# Side-chain replacements in a minibinder against an Lrp/AsnC regulator

Target, an Lrp/AsnC family transcriptional regulator from an unclassified Chryseobacterium (possibly a single domain): MTVFAQIQLKEHQQKALLSFMNEASKISEVMECYHMTGAFDILLKVCVKDMEEYTAVISNKLSNLPFVGTIQSVFVLTEAKRELGYDIQ

Starting design, a 70-residue minibinder: SAEKDQLALLRKFVKRLKKSSKKKKKRIYKLFEDHARPFYRALKRAGLKEEIKELKAIKKEAKKIIDEDN

Structure prediction before any mutation:
Amino acid sequence: MTVFAQIQLKEHQQKALLSFMNEASKISEVMECYHMTGAFDILLKVCVKDMEEYTAVISNKLSNLPFVGTIQSVFVLTEAKRELGYDIQ
Amino acid sequence: SAEKDQLALLRKFVKRLKKSSKKKKKRIYKLFEDHARPFYRALKRAGLKEEIKELKAIKKEAKKIIDEDN
């Protein structure tokens, strides 16, 4: 089960961004962590077994990250393609 | 559906509110509201009346749990 967490930080200074990303990267269920342009600051790809595990991760781990403001959960309904690497010619 | 996954998440938050310490309830309730507020707006725009009714019931249950700890 893959969920994308869209995160707005309370503060937008570089210190807050780096602090959040450093701590988020230590969470085993967090597969990918990106600083984004647009309406939110951070995108996390979270992989868990089921909704119960996702609820535990967001409640116990993500909500405790430094400077976290709001979290929105975007659920993957269908995965049409996933490429795990790029070919080198 | 996207609506079913959001409702399921909100119900899981309510279940956690019941089990959690007072400090943890505050954090989980914030997560609940962060998800519920924009979801309500989306349901209204889509005219999804049954899902709005269900969301309102879930919100009422969450509020009751928080008020019981005050």
């Amino acid at each position: 089960m893959t969920v994308f967490a869209q995160i707005q930080l309370k503060e937008h200074q570089q210190k807050a961004l780096l602090s959040f990303m450093n701590e988020a990267s230590k969470i085993s269920e967090v597969m990918e962590c990106y600083h984004m342009t647009g309406a939110f600051d951070i995108l996390l790809k979270v992989c868990v077994k089921d909704m119960e595990e996702y609820t535990a991760v967001i409640s116990n781990k993500l909500s405790n990250l430094p400077f976290v403001g709001t979290i929105q959960s975007v659920f993957v309904l269908t995965e049409a393609k996933r490429e795990l690497g790029y070919d080198i010619q | 559906s996207a609506e079913k996954d959001q409702l399921a998440l909100l119900r899981k938050f309510v279940k956690r509110l019941k089990k959690s310490s007072k400090k943890k309830k505050k954090r989980i309730y914030k997560l609940f509201e962060d998800h519920a507020r924009p979801f309500y707006r989306a349901l209204k725009r889509a005219g999804l009346k049954e899902e709005i009714k269900e969301l309102k019931a879930i919100k009422k249950e969450a509020k009751k749990i928080i008020d019981e700890d005050n």

The site on the target combines a helical stretch from Met51 to Asn64, strand residues from Gly69 to Phe75, and Leu77 in a loop. The binder's first helix lies against target Met51, Tyr54, Thr55 and Phe75, while its second meets Ser59, Ser63 and the strand. Below, every residue numbered 51 or higher belongs to the target, and the rest to the binder.

All structures and outcomes here are computed predictions, and real binding may differ.

## Round 1: Lys30Leu

What does Lys30Leu, in the second helix, do to the starting design?

The modelled interface deteriorates. Lys30 donates a hydrogen bond to the backbone of target Gly69, whereas leucine has no side-chain donor and finds no lasting contact. The salt bridge from binder Arg16 to target Glu52 also disappears. The starting sequence remains the working design.

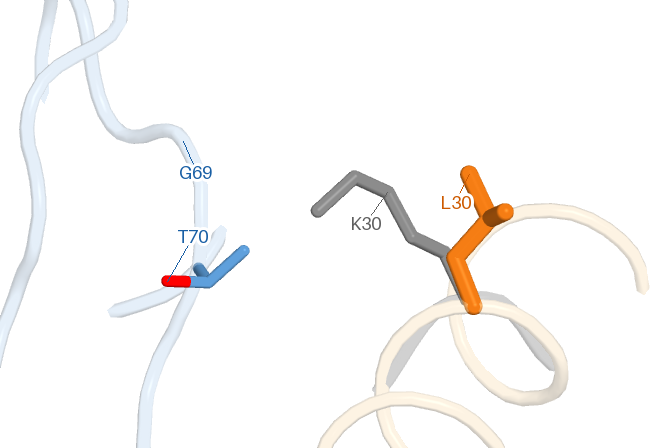
Lys30Leu near target Gly69 and Thr70, with the old side chain gray, the new one orange and target residues blue. Dashes in these pictures mark polar contacts in a single prediction; the discussion ignores those that don't recur across predictions.

## Round 2: Asp5Pro

How does Asp5Pro fare, early in the first helix?

It is expected to give a stronger binder, and joins the working design. Both residues rest against target Phe75, so the gain may come from placing a nonpolar side chain, instead of a charged one, beside that aromatic ring.

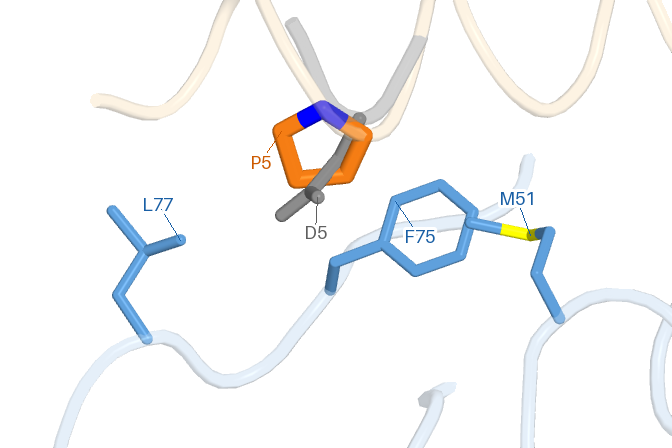
Asp5Pro with target Met51, Phe75 and Leu77.

## Round 3: Pro38Ala

What follows from Pro38Ala in the second helix?

The variant scores about level with the working design and is not kept. Alanine usually suits a helix better than proline, but either residue only grazes target Gln72, leaving the interface much as it was.

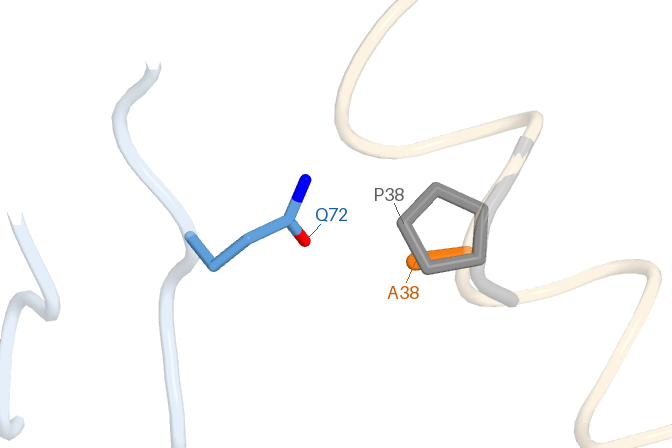
Pro38Ala beside target Gln72.

## Round 4: Pro38Ser

And what of Pro38Ser at the same position?

The outcome is again essentially unchanged, so Pro38 stays. Serine turns a glancing contact with target Gln72 into a hydrogen bond, but a bond at the fringe of an interface may offer little over one to water.

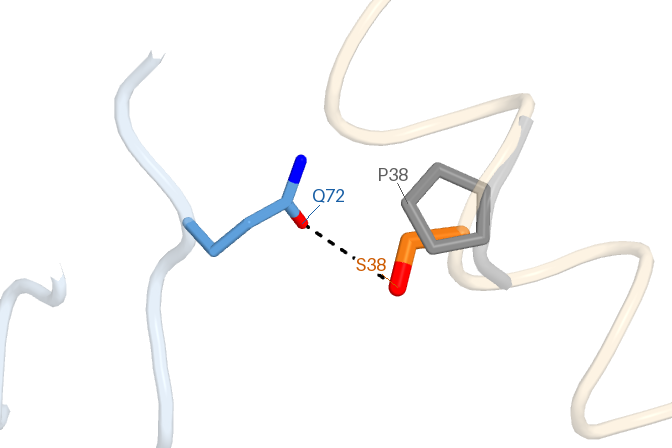
Pro38Ser beside target Gln72.

## Round 5: Leu31Gln

How does the design respond to Leu31Gln in the second helix?

The modelled interface deteriorates sharply, and Leu31 is retained. Leucine nestles among target Ile58, Ser59, Ser63 and Ile71, spanning helix and strand. Glutamine hydrogen-bonds to Ser63 but packs only against Ile58, suggesting that it fills this space poorly.

Elsewhere, binder Arg16 trades its Glu52 salt bridge for a hydrogen bond to Ser59, Arg27 switches a bond from Ser63 to Asn64, and Asp34 leaves Thr70.

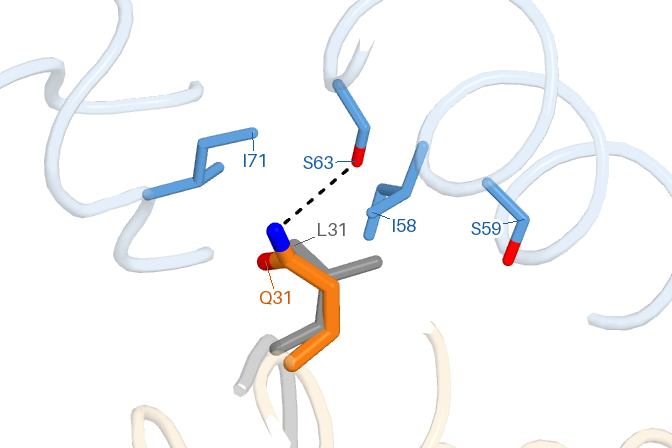
Leu31Gln among target Ile58, Ser59, Ser63 and Ile71.

## Round 6: Pro5Leu

Where does Pro5Leu stand against the working design?

It scores about the same, and proline stays. Leucine keeps the contact with target Phe75 and adds Met51, to no evident benefit. This fits the idea that shedding aspartate for a nonpolar residue matters more than proline's particular shape.

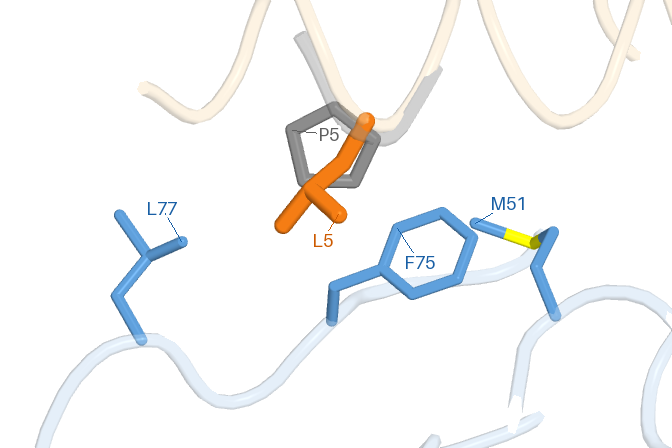
Pro5Leu with target Met51, Phe75 and Leu77.

## Round 7: Leu9Val

What is the effect of Leu9Val in the first helix?

The variant is expected to be a much weaker binder and is set aside. Leu9 sits against target Met51, Tyr54 and Phe75. The shorter valine may fail to reach this hydrophobic cluster, although the variant's placement is too uncertain to assign contacts.

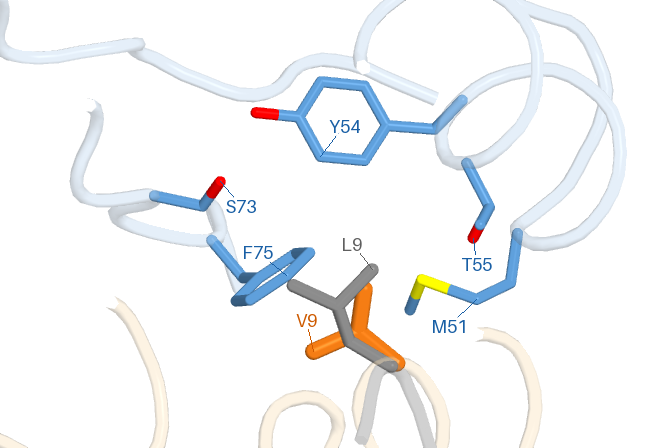
Leu9Val with target Met51, Tyr54, Thr55, Ser73 and Phe75.

## Round 8: Arg27Trp

How does Arg27Trp, in the second helix, compare?

It scores far below the working design, which keeps Arg27. Arginine lies against target Ser63 and hydrogen-bonds to both that residue and the Ser59 backbone. A rigid tryptophan probably cannot reproduce this arrangement, but the prediction offers no reliable binding geometry to check.

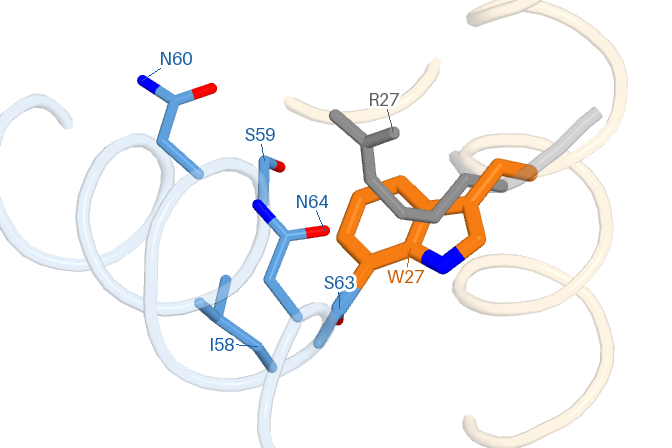
Arg27Trp near target Ser59, Asn60, Ser63 and Asn64.

## Round 9: Lys12Phe

What happens with Lys12Phe in the first helix?

The modelled interface improves, and Phe12 is carried forward. Lysine forms a salt bridge with target Glu52 and touches Thr55, while phenylalanine lies across Met51, Glu52 and Thr55. Binder Arg16 loses its own bridge to Glu52 as well, so the broader packing appears to outweigh both charge pairs.

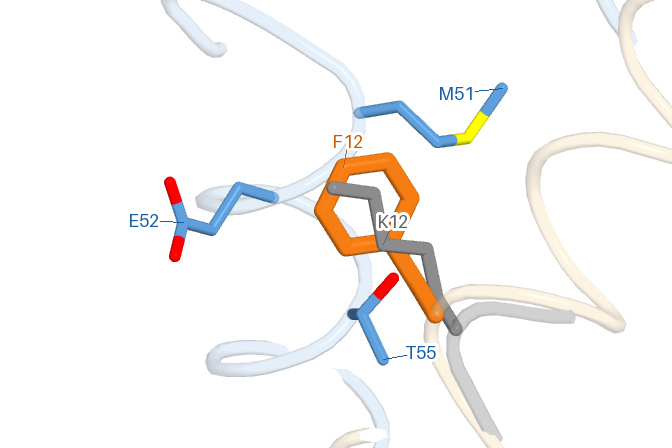
Lys12Phe with target Met51, Glu52 and Thr55.

## Round 10: Arg16Phe

One helical turn along, what does Arg16Phe do?

It scores above the working design and is adopted. Arg16, now without its salt bridge, touches target Thr55 and Ala56. Phenylalanine keeps these contacts and adds Glu52, while binder Ile28 settles against Ser59. The ring plausibly extends the nonpolar surface beside Phe12.

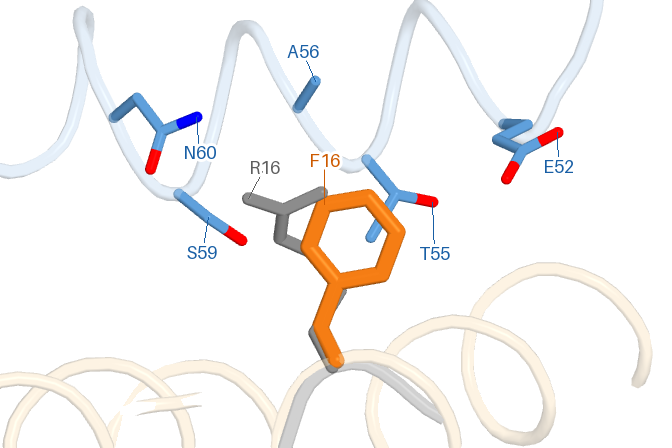
Arg16Phe near target Glu52, Thr55, Ala56 and Ser59.

## Round 11: Leu31Thr

What does Leu31Thr mean for predicted binding?

A far weaker binder is expected, so leucine remains. Threonine holds on to target Ile58 but loses Ser59, Ser63 and Ile71, probably because it lacks leucine's reach. A new hydrogen bond from binder Arg27 to Asn64 and packing of His35 against Ile71 do not compensate.

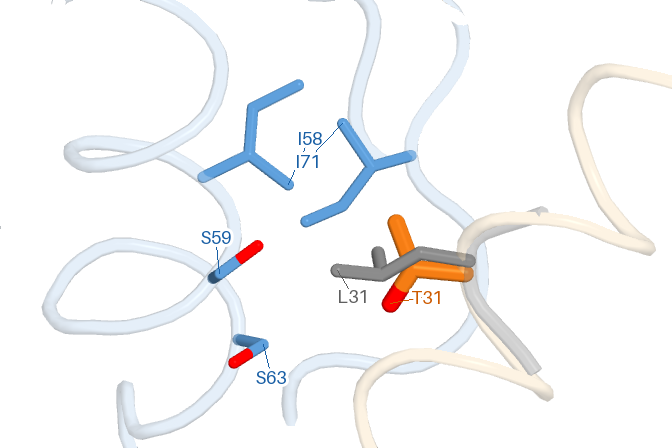
Leu31Thr among target Ile58, Ser59, Ser63 and Ile71.

## Round 12: Ala8Gly

How does Ala8Gly, in the first helix, turn out?

The modelled interface holds roughly steady, and Ala8 is kept. Removing the methyl group leaves only a faint contact with target Met51, which suggests that alanine's packing there contributes little.

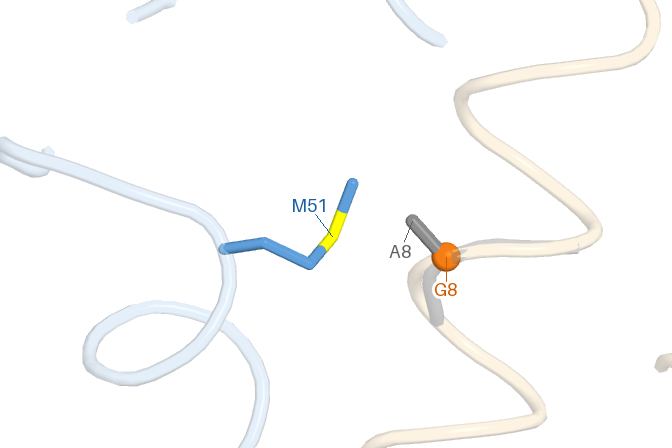
Ala8Gly beside target Met51.

## Round 13: Leu31Ile

What comes of Leu31Ile, a replacement by an isomer?

It scores far below the working design and is dropped. Of leucine's target partners, isoleucine retains only Ile58. Binder His35 gains contact with Ile71, but Phe16 loses Glu52 and Arg27 loses its bond to the Ser59 backbone. Since glutamine, threonine and isoleucine all fare badly, the position seems to need leucine's shape, with hydrophobicity alone insufficient.

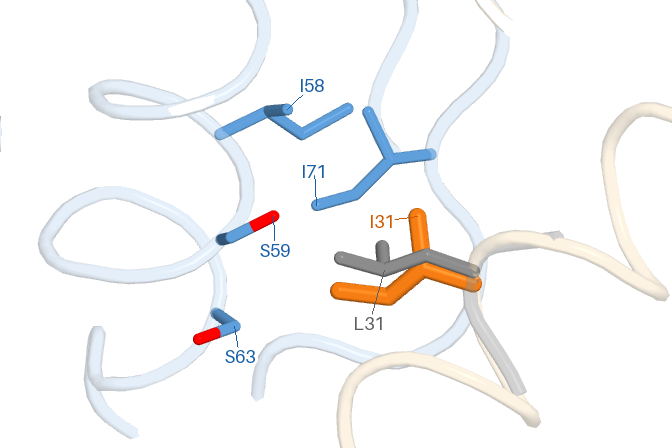
Leu31Ile among target Ile58, Ser59, Ser63 and Ile71.

## Round 14: His35Tyr

What does His35Tyr do in the second helix?

The modelled interface deteriorates severely, so His35 stays. Histidine rests on target Gln72 and Ser73 and hydrogen-bonds to both the backbone and side chain of Ser73. The longer tyrosine lacks ring nitrogens and presumably cannot match those bonds, though the model cannot place this variant with confidence.

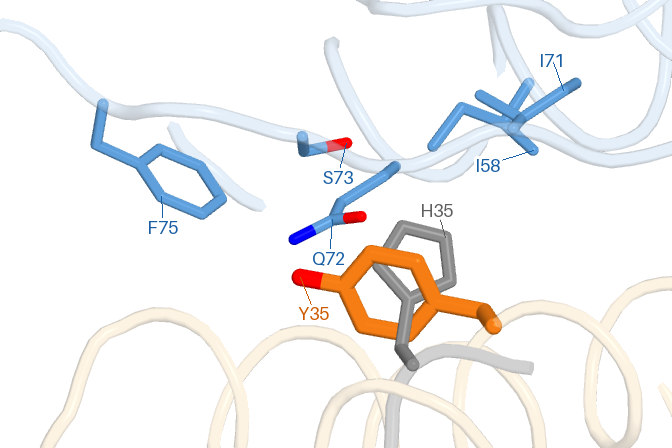
His35Tyr near target Ile71, Gln72, Ser73 and Phe75.

## Round 15: Phe16Trp

How does Phe16Trp affect the design?

It is expected to make a much weaker binder and is not adopted. Phenylalanine covers target Glu52, Thr55 and Ala56, whereas tryptophan merely brushes Ser59, perhaps being too bulky for the same spot. Binder Ile28 also leaves Ser59, and Arg27 exchanges its bond to the Ser59 backbone for one to Asn64.

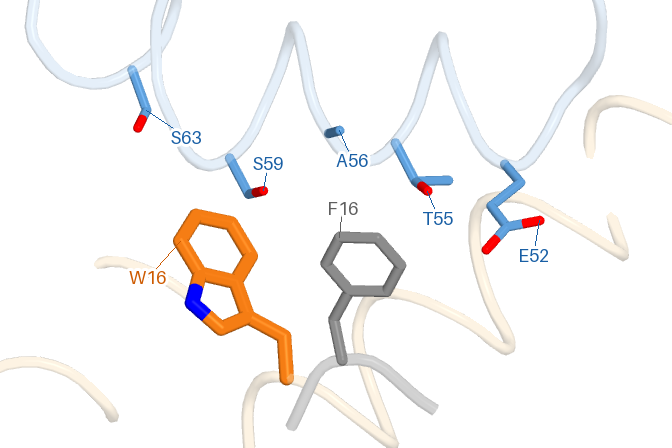
Phe16Trp near target Glu52, Thr55, Ala56 and Ser59.

## Round 16: Phe13Tyr

What is the result of Phe13Tyr in the first helix?

The variant scores below the working design, which retains Phe13. Both rings lie against target Thr55 and Ile58, so the contacts do not explain the difference. One possibility is a cost for partly burying the added hydroxyl.

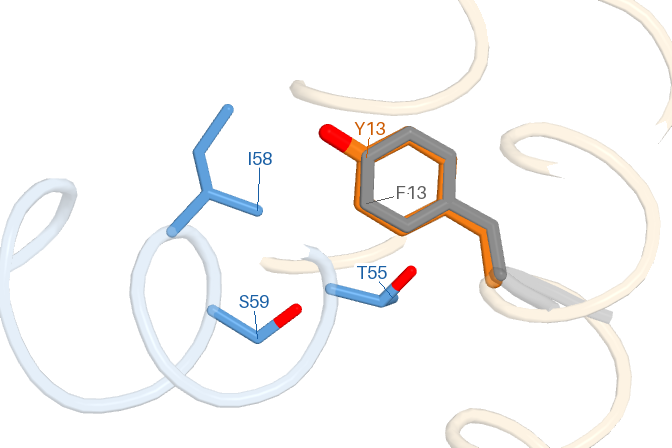
Phe13Tyr with target Thr55, Ile58 and Ser59.

## The resulting design

The best design carries Asp5Pro/Lys12Phe/Arg16Phe. It scores far above the starting design, and its interface is predicted with confidence.

Final sequence: SAEKPQLALLRFFVKFLKKSSKKKKKRIYKLFEDHARPFYRALKRAGLKEEIKELKAIKKEAKKIIDEDN

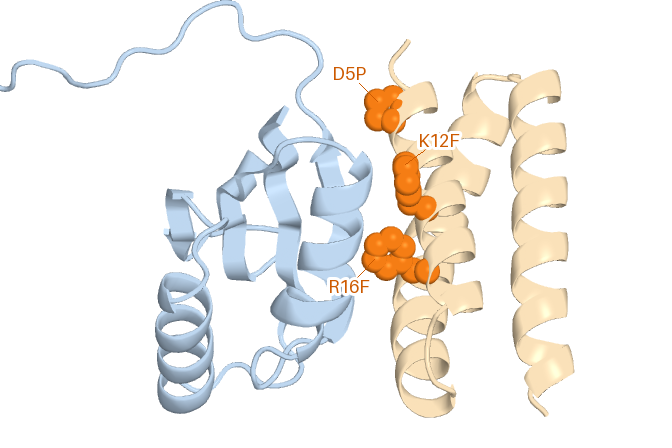
The final complex, with the target pale blue, the binder pale orange and the Asp5Pro/Lys12Phe/Arg16Phe side chains as orange spheres.

## What this target wants from a binder

On the binder's first helix, the predictions favor a largely nonpolar face: proline or leucine at position 5 beside target Phe75, Leu9 against Met51, Tyr54 and Phe75, and phenylalanines at 12, 13 and 16 around Thr55. On the second helix, they favor Leu31 between target Ile58 and Ile71, flanked by Arg27 bonding to Ser59 and Ser63, Lys30 to the Gly69 backbone, and His35 to Ser73.

The final model also has polar links from binder Gln6, Lys15 and Lys24 to target Ser73, Glu52 and Asn60, respectively, though their importance is untested. Binder positions 8 and 38 tolerate the small residues tried.

The predictions argue against aspartate at 5, against giving up the hydrogen-bonding residues at 27, 30 and 35, and against assuming that similar side chains are interchangeable. Valine at 9, isoleucine at 31, tyrosine at 13 and tryptophan at 16 all look conservative, yet each is expected to weaken binding.